Designing a nanobody against a Bifidobacterium crudilactis transcriptional regulator

The target, a transcriptional regulator from Bifidobacterium crudilactis (possibly one domain of it): MTSSEDYVTYVMDQARGPWALRQRKMFGDFMVYVNDRPILLLCDDQTFVKIVPQLDGLMKDAACAAPYAGAKKHYILDVDDAEHVRRVLSVLEPITPLPKARKRRT

The starting nanobody, numbered sequentially along its chain: QVQLVESGGGLVQAGDSLRVSCAGSGFDVDLATTGWFRQAPGKEREFVASIDIFVDIEYADSVRGRFTISRDNAESMMYLQMNSLKPEDTAVYYCAASLRIPSDPRAESYYSYWGQGTQVTVSS

The two are predicted to dock like this:
Amino acid sequence: MTSSEDYVTYVMDQARGPWALRQRKMFGDFMVYVNDRPILLLCDDQTFVKIVPQLDGLMKDAACAAPYAGAKKHYILDVDDAEHVRRVLSVLEPITPLPKARKRRT
Amino acid sequence: QVQLVESGGGLVQAGDSLRVSCAGSGFDVDLATTGWFRQAPGKEREFVASIDIFVDIEYADSVRGRFTISRDNAESMMYLQMNSLKPEDTAVYYCAASLRIPSDPRAESYYSYWGQGTQVTVSS
């Protein structure tokens, strides 16, 4: 119902690529997973990705902001440029760990 | 309401391994920043490890390579696997959570929710 749900649908459409996408709602925001890796934080109809050295070139002109008060700064991703989104995801997916470590039997 | 309850502490020998656990309720454990802190007798509480919603993990230098933080959202559990324990690791271990991504996960002031702690004692 809210603009956030329409925004999530739009972002996931722009983020299509050779990977599986899914999303989870969290306290009024959304996390979008790329091959089960948590990569896109959708907050207040903006899309945030973590600041990592591997993105220095691709995100050199990007704005940086905290998604909310007290939060770490992130890059703001231009989701209207689907080719840019795919390049950013191609960098982040292989370096982002899976959220659940496999439980050991010991 | 958010609650955290630690368990799994105990008395072990130097060189042993021990896993401490933290049961979380009132939130999804992998959609929060979670951390472990410890307080030895007569010392201030110090950062041990944290993991955030992007699965970014930090460790205190004194435990890096020996301790592993993890979570299991299906079981609502957070874990700290402690290997190669030393007498210096003797402390009360606290789990902590922030429902946001703190700018400094090492600073305890960013964590709004705390367990009551579990004692780990490592004898030589």

Every structure and binding effect described here was computed, and none was measured.

The first step changed the binder's Leu31 to Lys, in CDR1, and was predicted to weaken binding. Leucine had rested against the target's Arg24 and Met26, whereas the lysine variant could not be placed on the target with confidence. A positive charge beside Arg24 was probably unwelcome. The starting design was kept.

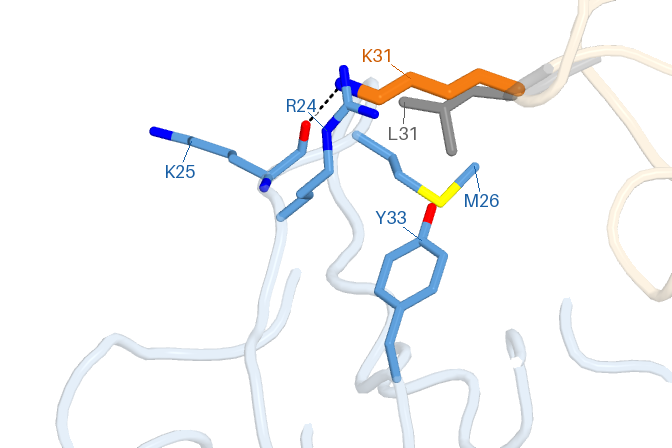
Leu31 to Lys near the target's Arg24 and Met26, with the old side chain gray, the new one orange and target residues blue. These views use one predicted model apiece and draw its polar contacts as dashes; only those that persist from model to model count as bonds in the text.

The next step combined Asp56 to Lys in CDR2 with Leu99 to Ala and Ile101 to Leu in CDR3, which together greatly impaired predicted binding. Asp56 had formed a salt bridge with the target's Lys50, Leu99 had lain against Phe27, and Ile101 had hydrogen-bonded through its backbone to Tyr68 and Lys72. No reliable complex emerged. Reversing a charge beside a lysine was a plausible cause, but the changes could not be judged separately, and all were dropped.

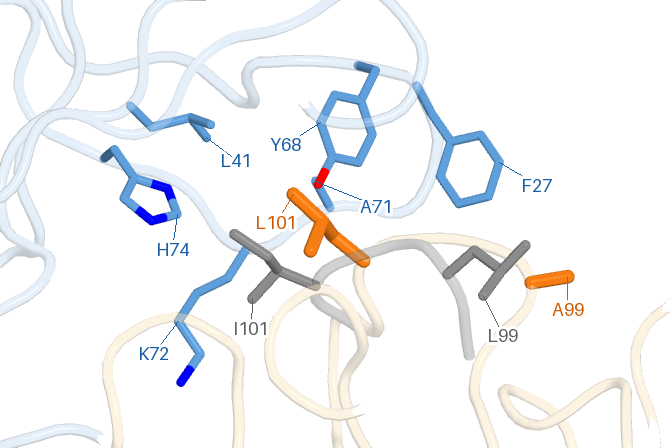
Ile101 to Leu and Leu99 to Ala, overlaid on the earlier pose, with the target's Phe27, Tyr68, Lys72 and His74.

Phe54 to Met, in CDR2, gave what was probably a better binder in the model. The ring had sat against the target's Met31, Ile39, Leu41 and His74. Methionine kept Ile39 and Leu41, reached Leu40 and Val49, and made a backbone hydrogen bond to Lys50. A flexible chain may have followed this hydrophobic surface better than a rigid ring. Elsewhere, the binder's Asp52 paired with the target's Lys72, Asp56 switched its salt bridge from Lys50 to Lys72, and Ile101 met His74, while framework Asp72 lost its bridge to the target's Lys100. This became the best design so far.

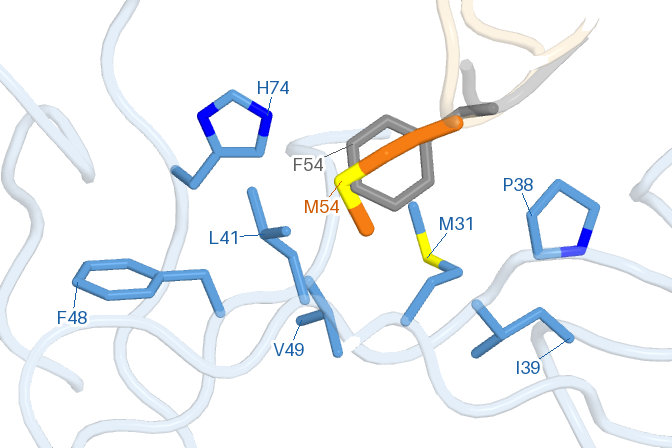
Phe54 to Met among the target's Met31, Ile39, Leu41, Val49 and His74.

For Ser103 to Ile, in CDR3, the prediction was weaker binding. Serine's backbone had hydrogen-bonded to that of the target's Gly70. Isoleucine merely leaned on Gly70, and the binder's Asp30 also lost its salt bridge to the target's Arg24. The added bulk apparently did not make up for these polar contacts, so serine stayed.

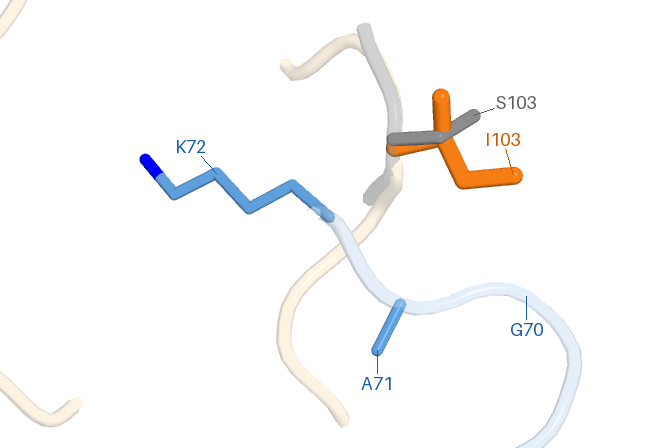
Ser103 to Ile beside the target's Gly70, Ala71 and Lys72.

When Val55 to Met was introduced into CDR2 of the best design so far, predicted binding held about steady. Valine had touched the target's Pro38, Thr96 and Pro97, with a backbone hydrogen bond to Lys50. Methionine extended the packing to Pro99 but gave up that bond. Gain and loss may have cancelled, and the change was not kept.

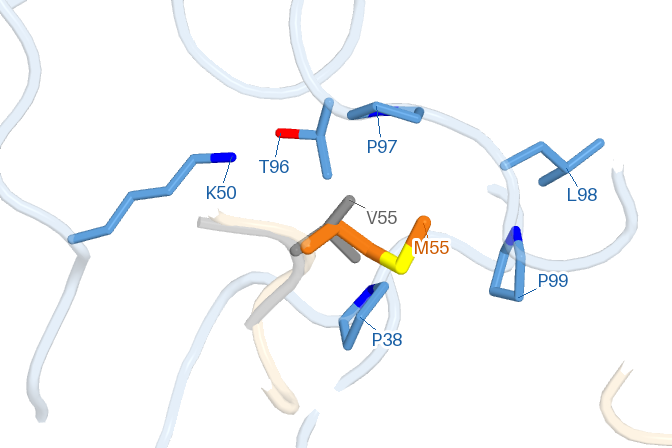
Val55 to Met with the target's Pro38, Lys50, Thr96, Pro97 and Pro99.

Pro102 to Met, in CDR3, fell far short of the best design so far in predicted binding. Proline had only grazed the target's Gly70 and Lys72, and the methionine variant had no dependable pose. Such light contacts did not explain so large an effect, though proline may have been helping to hold the loop's shape. The change was discarded.

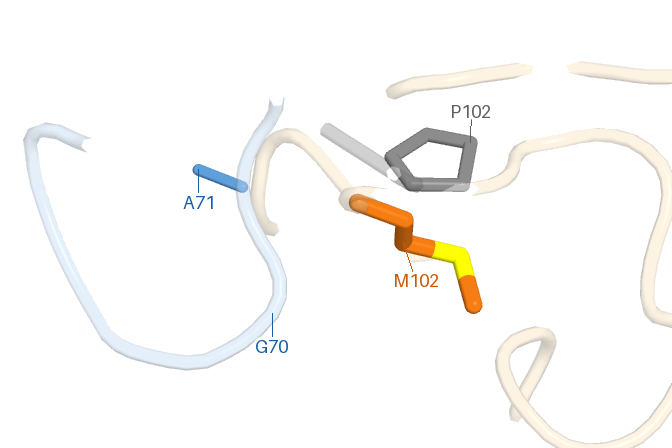
Pro102 to Met near the target's Gly70 and Ala71.

At the same position, Pro102 to Ile was expected to strengthen binding. In place of proline's glancing contacts, isoleucine made a backbone-to-backbone hydrogen bond with the target's Lys72. The binder's Glu58 gained a salt bridge to that lysine, Asp56 settled against Lys50, and Ile101 against Ala71. Replacing proline frees a backbone NH, but methionine would have done that too. The difference may have been isoleucine's branching near the backbone, which restrains a loop and favors an extended shape. Ile102 was carried forward.

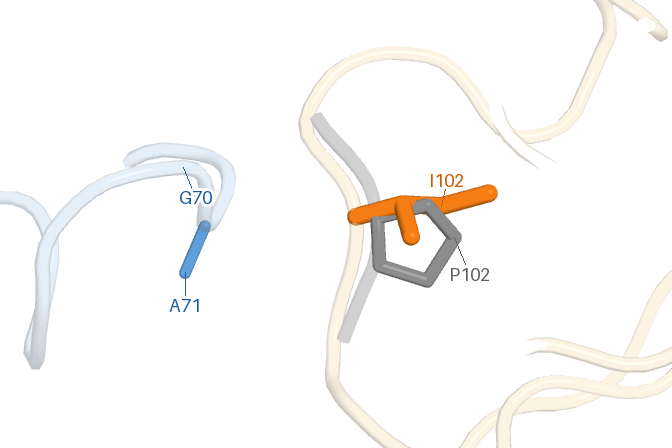
Pro102 to Ile near the target's Gly70 and Ala71.

Introduced together, Ile57 to Val in CDR2 and Ile101 to Arg and Ser103 to Pro in CDR3 sharply impaired modelled binding. Ile57 had only brushed the target's Pro97. Ile101, however, had nestled among Tyr68, Ala71, Lys72 and His74, with a backbone bond to Tyr68, and Ser103 had bonded to Gly70. The variant could not be docked convincingly. Arginine brought positive charge near Lys72 and proline constrained a hydrogen-bonding stretch of backbone, so either could have been responsible. None was retained.

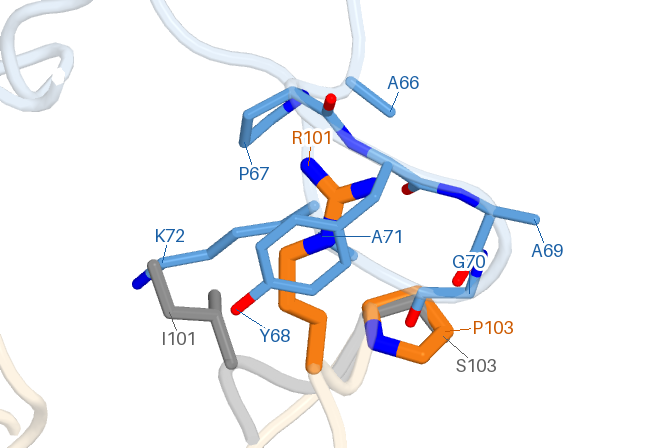
Ile101 to Arg and Ser103 to Pro, overlaid on the earlier pose, along the target's Tyr68 to Lys72.

Asp30 to Leu and Leu31 to Ala in CDR1, with Met54 to Asp in CDR2, yielded a design predicted to be a much worse binder. Asp30 had been in faint contact with the target's Arg24, Leu31 had covered Arg24 and Met26, and Met54 had occupied the patch of Ile39, Leu40, Leu41 and Val49. No trustworthy pose remained. Burying a carboxylate among hydrophobic residues is usually costly, though this step did not isolate that effect. The set was rejected.

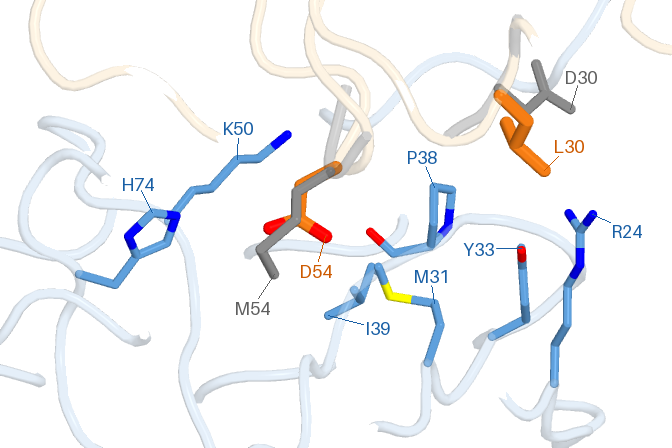
Met54 to Asp and Asp30 to Leu, overlaid on the earlier pose, with the target's Arg24, Met31, Ile39 and Lys50.

For Leu31 to Asp, in CDR1, the computed verdict was better binding. Where leucine had simply packed against the target's Arg24 and Met26, aspartate formed a salt bridge with Arg24 and still touched Met26. Since lysine here had fared worse, the position appeared to reward a charge opposite to the arginine's. The binder's Met54 also gained the target's Met31 while losing its backbone bond to Lys50, Val55 reached Pro99, and framework Ser70 met the target's Ala101. Asp31 joined the best design so far.

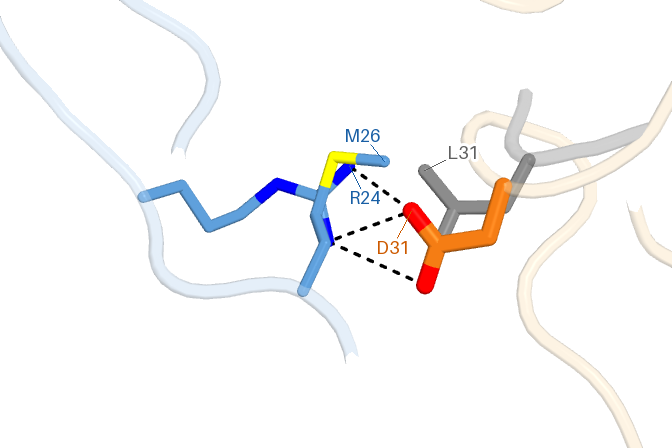
Leu31 to Asp beside the target's Arg24 and Met26.

When Val55 to Met was tried on this updated design, predicted binding declined steeply. Valine already reached the target's Pro38, Thr96, Pro97 and Pro99, so methionine added no new partner, and the backbone bond to Lys50 disappeared. The binder's Met54 also lost Val49, Ser70 lost Ala101, and Arg71 lost a backbone bond to Pro99. A change that had been neutral now seemed to unsettle its neighbors. Valine stayed.

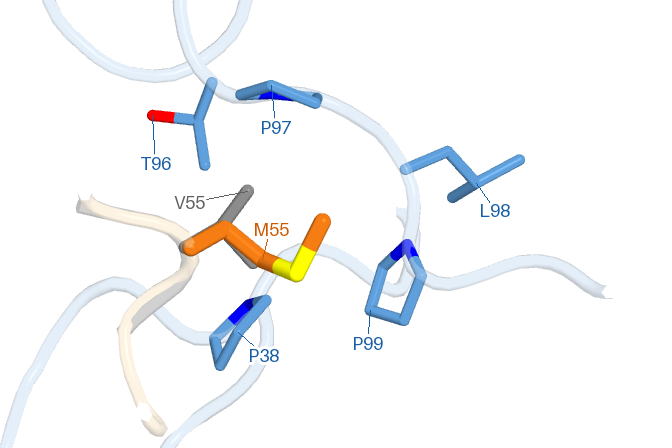
Val55 to Met against the target's Pro38, Thr96, Pro97 and Pro99.

Asp28 to Glu, in CDR1, underperformed the best design so far in predicted binding. Aspartate had been just within reach of the target's Arg24, while glutamate held no lasting contact. The charge was the same, so the longer, more mobile side chain may have been less well placed, though the original contact was too faint to explain much. Asp28 was retained.

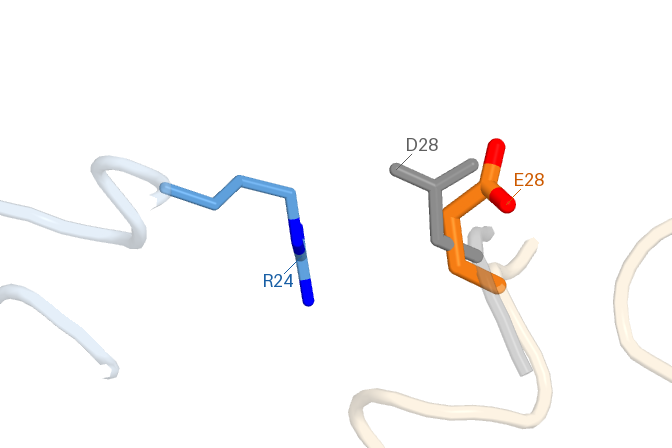
Asp28 to Glu near the target's Arg24.

Ile53 to Pro and Val55 to Met in CDR2, together with Tyr110 to Gln in CDR3, were predicted to strengthen binding. Ile53 had pressed on the target's Met31, whereas proline only skimmed Met26, Met31 and Pro38. Met55 covered Pro38, Thr96, Pro97 and Pro99 as valine had, and this time the backbone bond to Lys50 survived. Position 110 had no persistent target contact before or after, and the binder's Arg71 lost a backbone bond to the target's Lys100. Proline may have shaped CDR2 to accommodate methionine, but the contacts did not clearly explain the gain, and no single change could be credited. All three were carried forward.

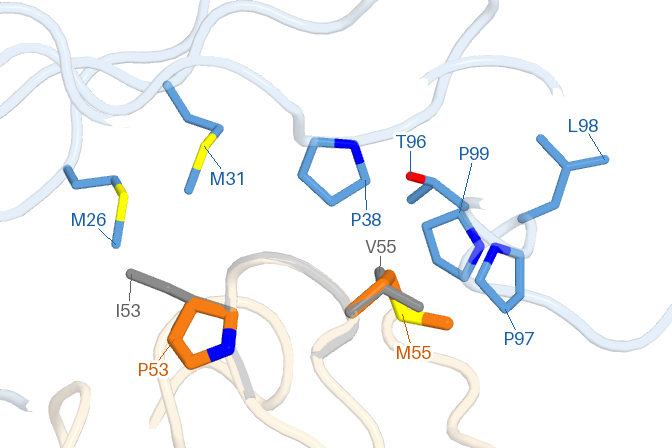
Val55 to Met and Ile53 to Pro with the target's Met26, Met31, Pro38, Pro97 and Pro99.

Met54 to Phe, which restored the original CDR2 residue, impaired modelled binding. The ring kept the target's Met31, Ile39 and Leu41 but traded Leu40 and Val49 for His74. The binder's Pro53 gained packing on Met26 and Leu99 on Phe27, yet Met55 lost its backbone bond to Lys50, and Asp56 lost its packing against Lys50 and Lys72. Methionine had now been favored over phenylalanine in two backgrounds, perhaps because it let the loop sit closer to these lysines, and it stayed.

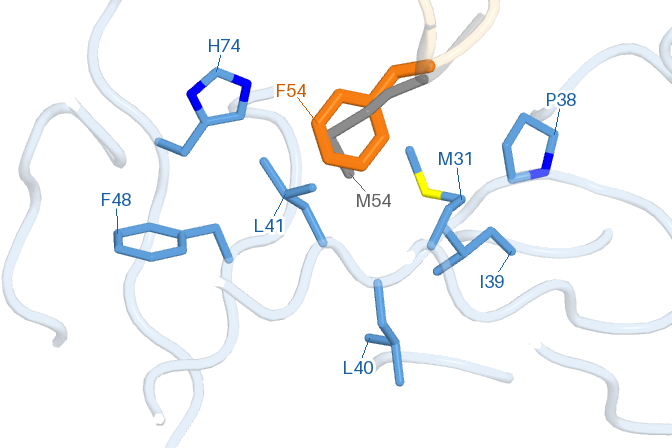
Met54 to Phe among the target's Met31, Ile39, Leu40, Leu41 and His74.

Asp52 to Trp and Asp56 to Ser in CDR2, with Arg100 to Asp in CDR3, produced a far poorer binder by prediction. Both aspartates had formed salt bridges with the target's Lys72, Asp56 had also lain against Lys50, and Arg100 had rested on Tyr68. The variant found no credible pose. Removing acidic partners of Lys72 was a likely contributor, although the tryptophan's bulk or the charge reversal could also have mattered. None was kept.

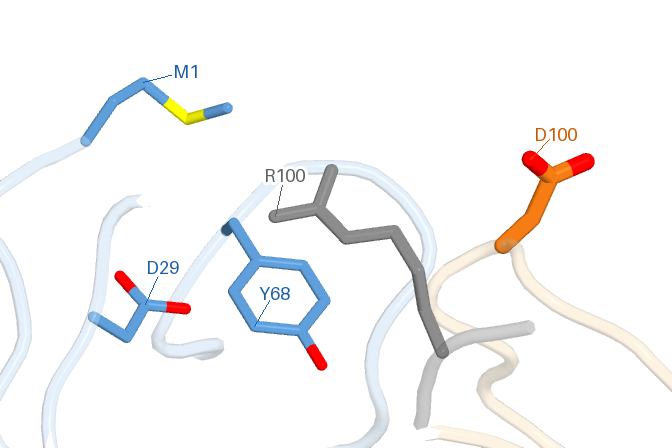
Arg100 to Asp, overlaid on the earlier pose, with the target's Asp29 and Tyr68.

For Asp52 to Ala alone, the prediction was much weaker binding. The salt bridge to the target's Lys72 could no longer form, and the complex could not be modelled with confidence. Alanine added no bulk, so the missing carboxylate was the likely cause, even with the binder's Asp56 and Glu58 still present. Asp52 stayed.

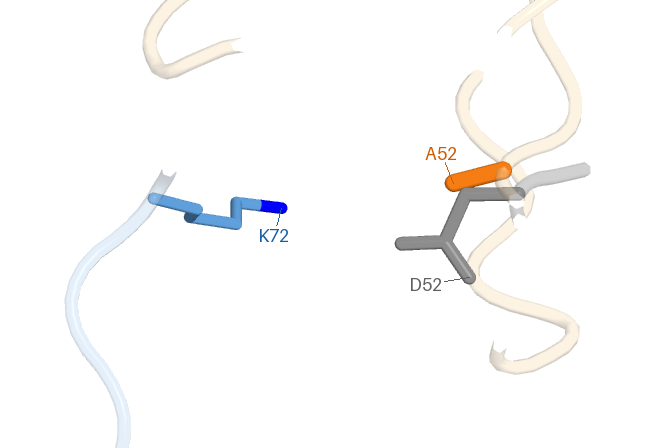
Asp52 to Ala beside the target's Lys72.

The best design overall carried Leu31 to Asp, Ile53 to Pro, Phe54 to Met, Val55 to Met, Pro102 to Ile and Tyr110 to Gln. It had a confidently modelled interface and was predicted to bind far better than the starting nanobody.

Its sequence: QVQLVESGGGLVQAGDSLRVSCAGSGFDVDDATTGWFRQAPGKEREFVASIDPMMDIEYADSVRGRFTISRDNAESMMYLQMNSLKPEDTAVYYCAASLRIISDPRAESQYSYWGQGTQVTVSS

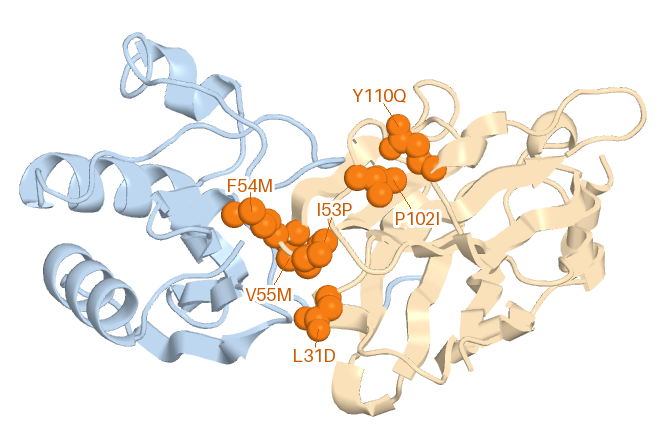
The whole final complex, with the target pale blue, the binder pale orange and the side chains that differ from the start as orange spheres.

The predictions favored a binder that met this target's positive charges with acidic side chains. The target's Lys72 was served by the binder's Asp52, Asp56 and Glu58, with Asp52 the one shown to matter on its own, and Arg24 by Asp28 and Asp31. The hydrophobic patch of the target's Met31, Ile39, Leu40, Leu41 and Val49 suited a flexible methionine at binder position 54. Position 55 supplied nonpolar cover for the target's Pro38, Thr96, Pro97 and Pro99, with methionine favored only alongside Pro53 and Gln110, where the backbone bond to Lys50 was preserved. In CDR3, the favored arrangement was Arg100 against the target's Tyr68, with Ile101, branched Ile102 and small Ser103 making backbone bonds to Tyr68, Lys72 and Gly70.

The predictions argued against lysine at binder position 31, glutamate at 28, alanine at 52, phenylalanine at 54, methionine at 102 and isoleucine at 103. Less certainly, since they came only in combinations, they also discouraged a positive charge at 56 or 101 and a negative one at 54.